User: Which surface of the sulfur carrier subunit of molybdopterin synthase, from Thermoprotei, does this antibody Fv cover?

Target: MKITILFFATLRDKFGKEKTVKLNRNSTRLIEVISKVDGLKEEIVEGGSIKKMYKILVNGINVEFLDKLDTLVRDGDEICIFPPAGGG

Starting binder: VH: QVQLPESGPRLVKPSETLSLTCSVSGESIDDRNSYQTWIRQHPGKGLEWIGNIINPRRRQYSPSLKTRLTISIDTSKNQFYLRLNSATAADTAVYYCARGPFRILIPDGDFEVREVWGQGTTVTVSS VL: DIVMTQSPLSLPVTPGEPASISCRSSQSKLESDSNVMRDWYLQKPGQSPQLLIYLDLFRASGVPDRFSGSGSGTYFTLKISRVEAEDVGVYYCMQQSPKSHTFGQGTKVEIK

Model: It covers a strand surface bearing the target's Phe8, Leu57, Cys80 and Phe82, the adjoining loop around Ile61, and a helix carrying Phe65, Leu66 and Asp67. Numbering is sequential along each chain. Every structure and outcome here is a computed prediction, with no laboratory measurement behind it.

User: What happens with lysine in place of light Glu31 in CDR-L1 and glycine in place of light Pro98 in CDR-L3?

Model: Predicted binding is essentially unchanged, so the starting design remains the running best. Glu31 only grazes the target's Lys52, and lysine finds no steady partner. Glycine gives up most of proline's packing on the target's Phe65, as does heavy Tyr35, apparently at little net cost.

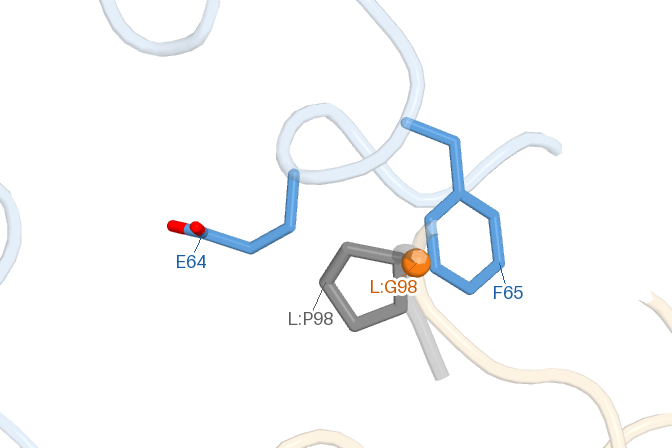
Glycine in place of light Pro98 near the target's Glu64 and Phe65, with the old side chain gray, the new orange and target residues blue. In every panel, a dashed line is a polar contact in that particular model; the description keeps to bonds found in a majority of the models.

User: And leucine in place of heavy Phe111 in CDR-H3, with tyrosine in place of light Ser97 in CDR-L3?

Model: This candidate ranks about the same and is not kept. Phenylalanine rests against the target's Phe8 and Cys80, while the smaller leucine retains only Phe8. Either residue at light 97 just brushes the target's Phe65. New contacts elsewhere, including a backbone hydrogen bond between heavy Asp108 and the target's Lys17, may offset the lost packing.

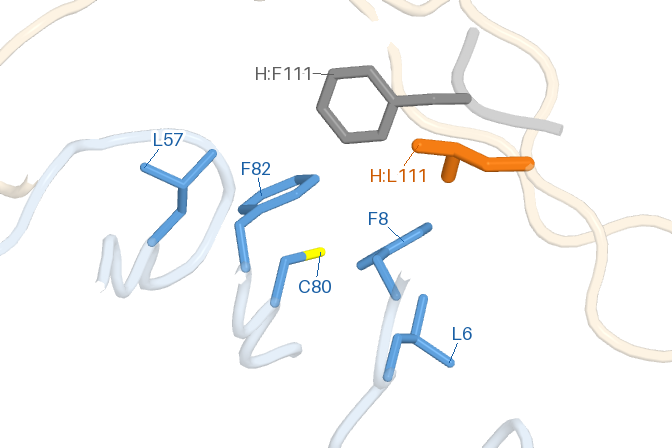
Leucine in place of heavy Phe111, with the target's Leu6, Phe8, Leu57, Cys80 and Phe82.

User: What about lysine in place of light Gln96 and tyrosine in place of light Ser97, both in CDR-L3?

Model: Predicted affinity rises, and both enter the running best. Lysine lies against the target's Phe65 as glutamine does, and position 97 still hardly reaches it, so the local contacts don't explain the gain. Farther away, heavy Asp31 gains a salt bridge to the target's Arg74, while heavy Tyr35 leaves Phe65. Neither replacement can be credited alone.

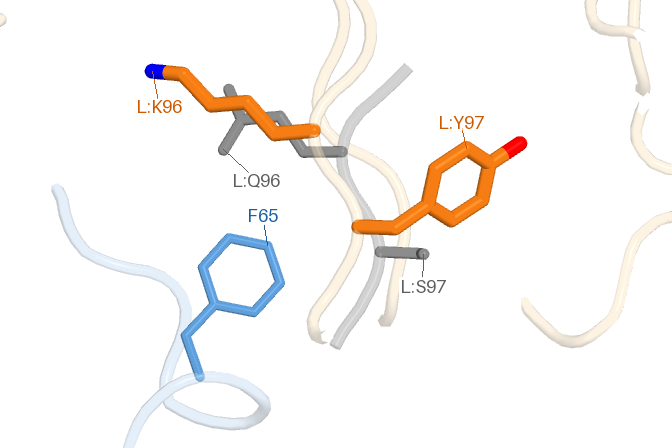
Lysine in place of light Gln96 and tyrosine in place of light Ser97, beside the target's Phe65.

User: How do serine in place of heavy Asn33 in CDR-H1 and arginine in place of heavy Ile54 in CDR-H2 fare?

Model: The candidate ranks far worse and is dropped. In the running best, both original residues touch the target's Leu66, and Ile54 also meets Ile61. The variant has no reliable predicted pose, so its contacts cannot be read. A long, charged arginine plausibly suits that hydrophobic patch poorly, but serine could share the blame.

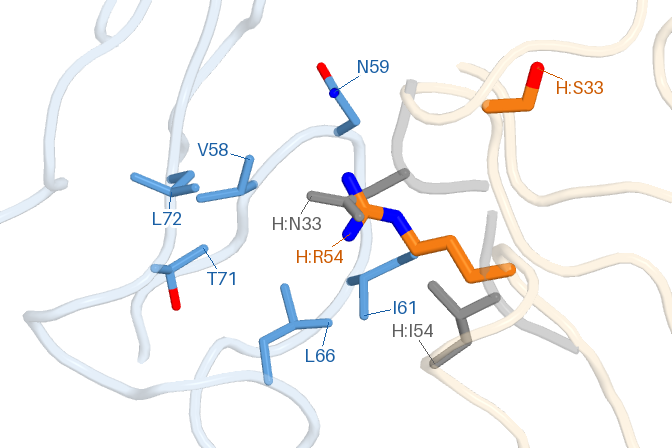
Serine in place of heavy Asn33 and arginine in place of heavy Ile54, laid onto the earlier pose near the target's Asn59, Ile61 and Leu66.

User: What does serine in place of heavy Arg103 in CDR-H3 do?

Model: Predicted binding is greatly improved, making this the running best. Arginine presses against the target's Glu78 and Cys80 and forms a salt bridge with Glu78. Serine instead hydrogen-bonds to Glu78 and to the backbone of the target's Gly60, and heavy Phe111 gains packing on Cys80. A small polar side chain probably lets the loop settle more snugly, which seems worth more than the salt bridge.

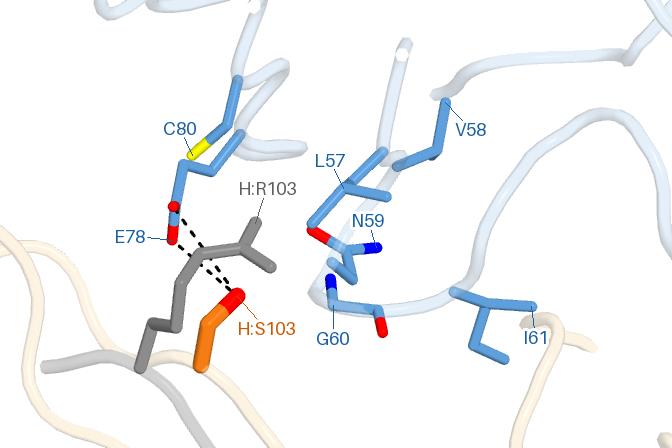
Serine in place of heavy Arg103, with the target's Asn59, Gly60, Glu78 and Cys80.

User: How about glutamate in place of heavy Arg32 in CDR-H1?

Model: Predicted affinity falls, so arginine stays. It makes a salt bridge with the target's Asp77 and a hydrogen bond to the backbone of Asp75. Glutamate trades both for packing and a salt bridge with the target's Arg74, and light Tyr54 loses contact with the target's Leu57. Since heavy Asp31 already pairs with Arg74, a second acid may add little.

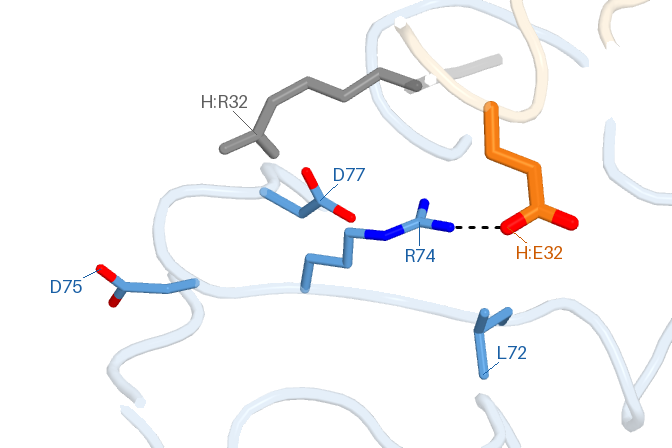
Glutamate in place of heavy Arg32, near the target's Arg74, Asp75 and Asp77.

User: And asparagine in place of heavy Leu105 in CDR-H3?

Model: That ranks worse, and leucine is retained. Leucine sits on the target's strand residues Thr4 and Leu6, whereas asparagine only skims them and the nearby Glu18 and Glu78. The polar amide seems to give up nonpolar packing without earning a steady hydrogen bond.

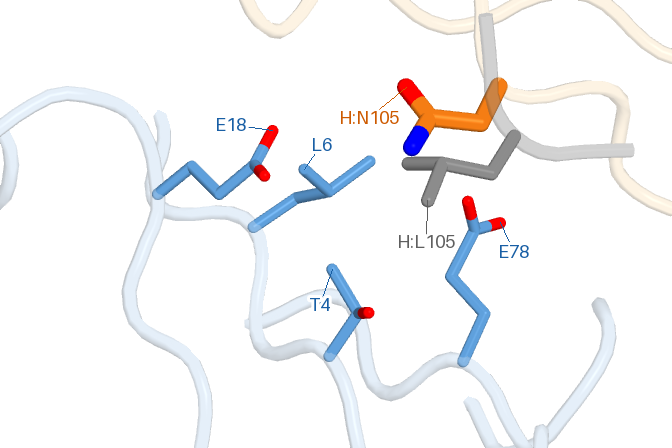
Asparagine in place of heavy Leu105, with the target's Thr4, Leu6, Glu18 and Glu78.

User: What comes of phenylalanine in place of heavy Gly109 in CDR-H3?

Model: Predicted binding is sharply reduced, so glycine stays. Its backbone hydrogen-bonds to the target's Arg12 and Glu18. Phenylalanine loses those bonds and leans on the target's Lys17 and Glu18 instead. Having no side chain likely allows a close approach, or a backbone shape, that the ring prevents.

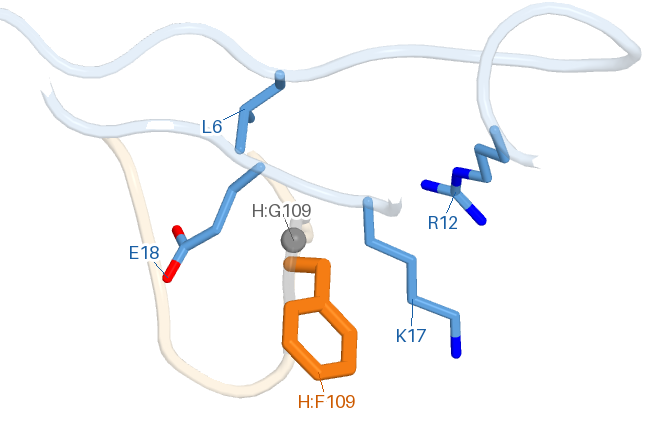
Phenylalanine in place of heavy Gly109, near the target's Arg12, Lys17 and Glu18.

User: What about tyrosine in place of heavy Arg58 in CDR-H2, with serine in place of light Tyr97 in CDR-L3?

Model: The pair ranks better and becomes the running best, returning light 97 to its starting residue. Arg58 touches the target's Leu66 and forms a salt bridge with Asp67. Tyrosine packs against both and hydrogen-bonds to Asp67, while heavy Arg57 takes over the salt bridge and heavy Ile54 gains packing on the target's Ile61 and Leu66. Light 97 remains marginal to the target's Phe65. The contacts point toward Tyr58, though this candidate does not isolate it.

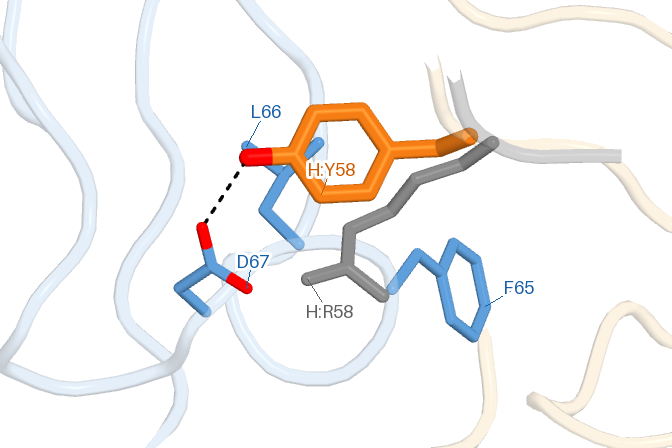
Tyrosine in place of heavy Arg58, beside the target's Phe65, Leu66 and Asp67.

User: How does tyrosine in place of heavy Ile54 in CDR-H2 do?

Model: Predicted affinity falls steeply, and isoleucine remains. Both side chains contact the target's Ile61 and Leu66, but the neighboring CDR-H1 suffers. Heavy Asp31 loses its salt bridge to the target's Arg74, and heavy Arg32 loses its bonds to the target's Asp75 and Asp77. The larger ring may push that loop out of position.

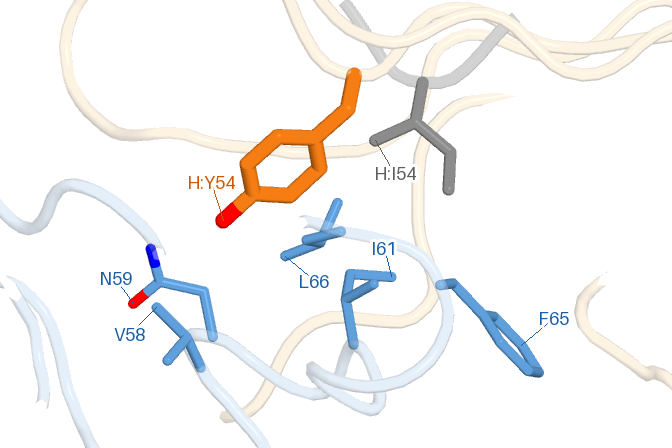
Tyrosine in place of heavy Ile54, with the target's Asn59, Ile61, Phe65 and Leu66.

User: And lysine in place of heavy Tyr58 in CDR-H2, plus leucine in place of heavy Ile106 in CDR-H3?

Model: Predicted binding is reduced, so neither is kept. Lysine still touches the target's Leu66 and forms a salt bridge with Asp67, but tyrosine's packing on Asp67 goes, along with heavy Arg57's salt bridge and heavy Ile54's packing. Neither residue at 106 has a lasting target contact. That suggests lysine is responsible, without proving it.

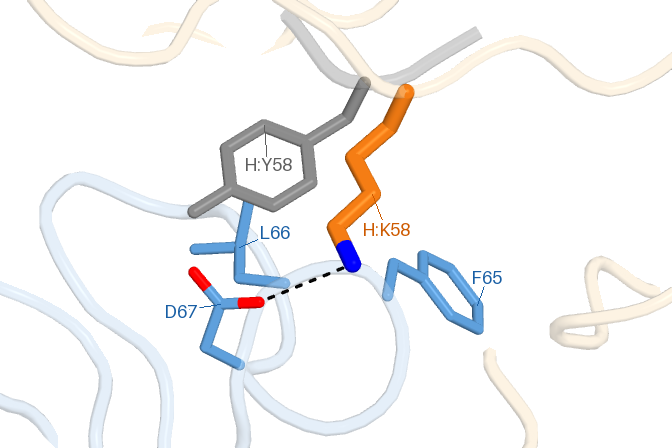
Lysine in place of heavy Tyr58, near the target's Phe65, Leu66 and Asp67.

User: What if tyrosine in place of heavy Ile54 comes with arginine in place of heavy Pro107 in CDR-H3?

Model: The candidate ranks worse and is set aside. Tyrosine again meets the target's Ile61 and Leu66, and the same CDR-H1 bonds disappear. Position 107 makes no steady target contact with either residue. Heavy Arg32 finds a salt bridge to the target's Glu78, which might explain why the drop is milder than with tyrosine alone.

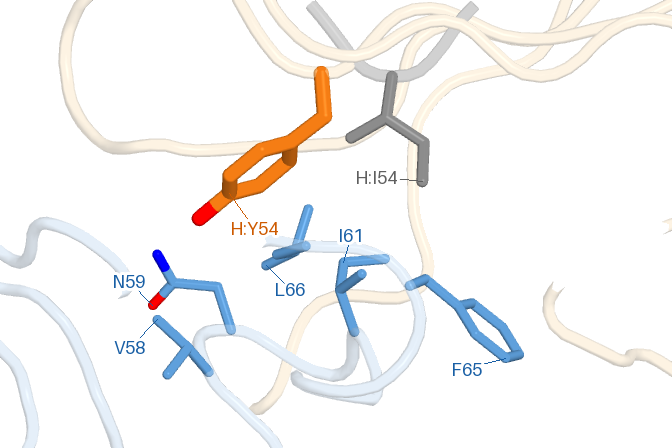
Tyrosine in place of heavy Ile54, among the target's Val58, Asn59, Ile61, Phe65 and Leu66.

User: And lysine in place of heavy Asn33 in CDR-H1, together with tyrosine in place of heavy Ile54?

Model: This ranks far worse, leaving the running best as it is. Asn33 touches the target's Leu66, while lysine contacts Asn59 instead. Tyrosine keeps Ile61 and Leu66, yet CDR-H1 once more loses its bonds to the target's Arg74, Asp75 and Asp77. Tyrosine alone causes a similar drop, so lysine's own effect is unclear.

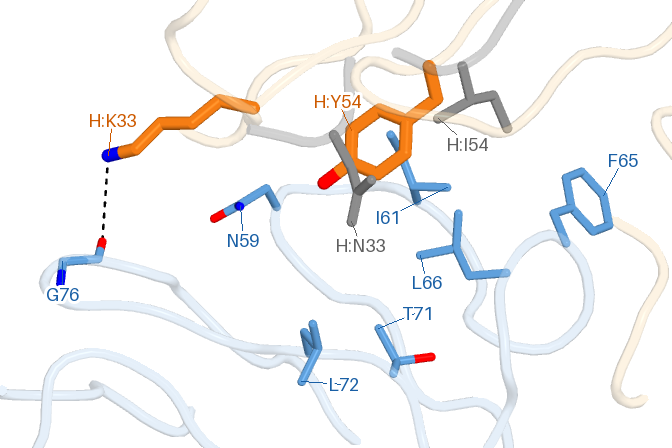
Tyrosine in place of heavy Ile54 and lysine in place of heavy Asn33, with the target's Asn59, Ile61 and Leu66.

User: What does lysine in place of heavy Tyr58 do by itself?

Model: Predicted affinity falls, so tyrosine stays. Lysine keeps contact with the target's Leu66 and swaps tyrosine's packing and hydrogen bond at Asp67 for a salt bridge. This replacement is thus enough to cause a loss without any change at heavy 106. A broad ring with a hydroxyl appears to suit this helix better than a flexible positive side chain.

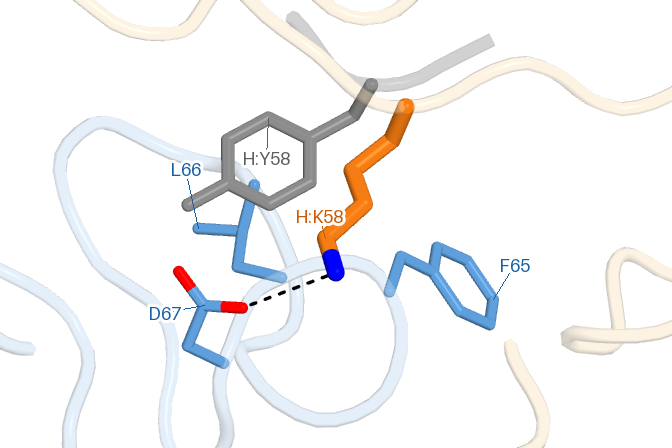
Lysine in place of heavy Tyr58, beside the target's Phe65, Leu66 and Asp67.

User: How about leucine in place of heavy Pro101 and leucine in place of heavy Ser103, both in CDR-H3?

Model: Predicted binding is greatly reduced, and both are discarded. Proline lightly touches the target's Asn59 and Gly60, while serine rests on Asn59 and hydrogen-bonds to Glu78. Neither leucine holds a target contact, and heavy Leu105 slips off the target's Thr4. Losing serine's hydroxyl, losing proline's rigidity, or both could be the cause.

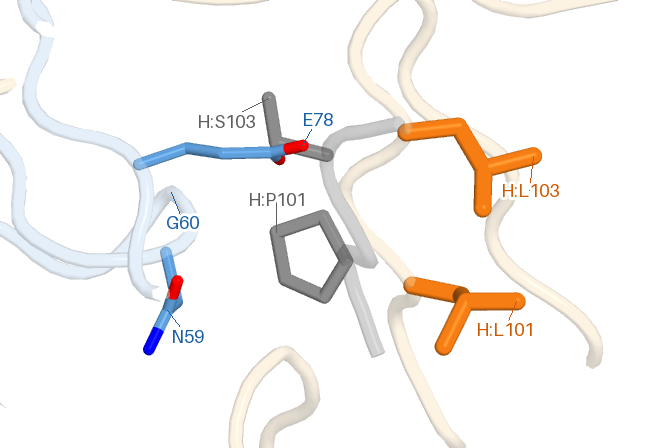
Leucine in place of both heavy Ser103 and heavy Pro101, near the target's Asn59, Gly60 and Glu78.

User: Which design is best overall?

Model: It is the one carrying light Lys96, heavy Ser103 and heavy Tyr58. It ranks far better than the start, with a confidently predicted interface.

Final binder: VH: QVQLPESGPRLVKPSETLSLTCSVSGESIDDRNSYQTWIRQHPGKGLEWIGNIINPRYRQYSPSLKTRLTISIDTSKNQFYLRLNSATAADTAVYYCARGPFSILIPDGDFEVREVWGQGTTVTVSS VL: DIVMTQSPLSLPVTPGEPASISCRSSQSKLESDSNVMRDWYLQKPGQSPQLLIYLDLFRASGVPDRFSGSGSGTYFTLKISRVEAEDVGVYYCMQKSPKSHTFGQGTKVEIK

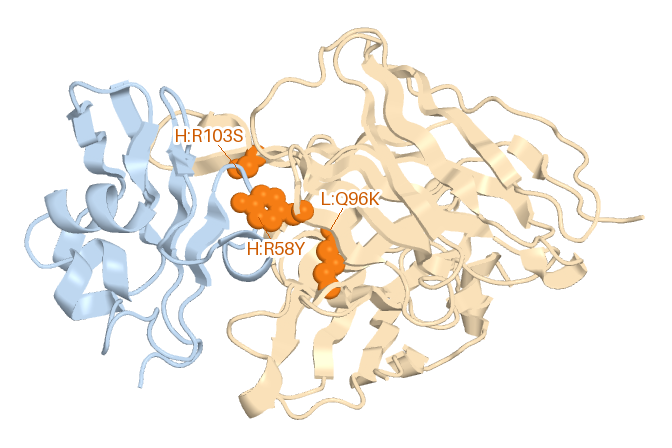
The whole final complex, with the target pale blue, the binder pale orange and side chains that differ from the start as orange spheres.

User: What does this target want from a binder?

Model: The predictions favor nonpolar cover on its strands: heavy Leu105 on the target's Thr4 and Leu6, and heavy Phe111, light Leu55 and light Phe58 over the patch around Phe8 and Phe82. Leucine at heavy 111 appears tolerated, at least in the pair tried. Heavy 103 suits a small hydrogen-bonding residue beside the target's Glu78, and heavy 109 suits glycine near Arg12.

Around the helix, they favor compact, hydrophobic heavy Ile54 on the target's Ile61 and Leu66, and aromatic heavy Tyr58 on Leu66 and Asp67, with heavy Arg57 supplying the charge. Light Lys96 and Pro98 cover the target's Phe65, though their individual worth is unsettled. Heavy Asp31 and Arg32 complement the target's Arg74 and Asp77.

They disfavor bulk at heavy 54, 103 and 109, asparagine at heavy 105, an acid at heavy 32 and lysine at heavy 58. On this surface, a salt bridge does not by itself improve predicted binding when it costs a close fit or existing bonds.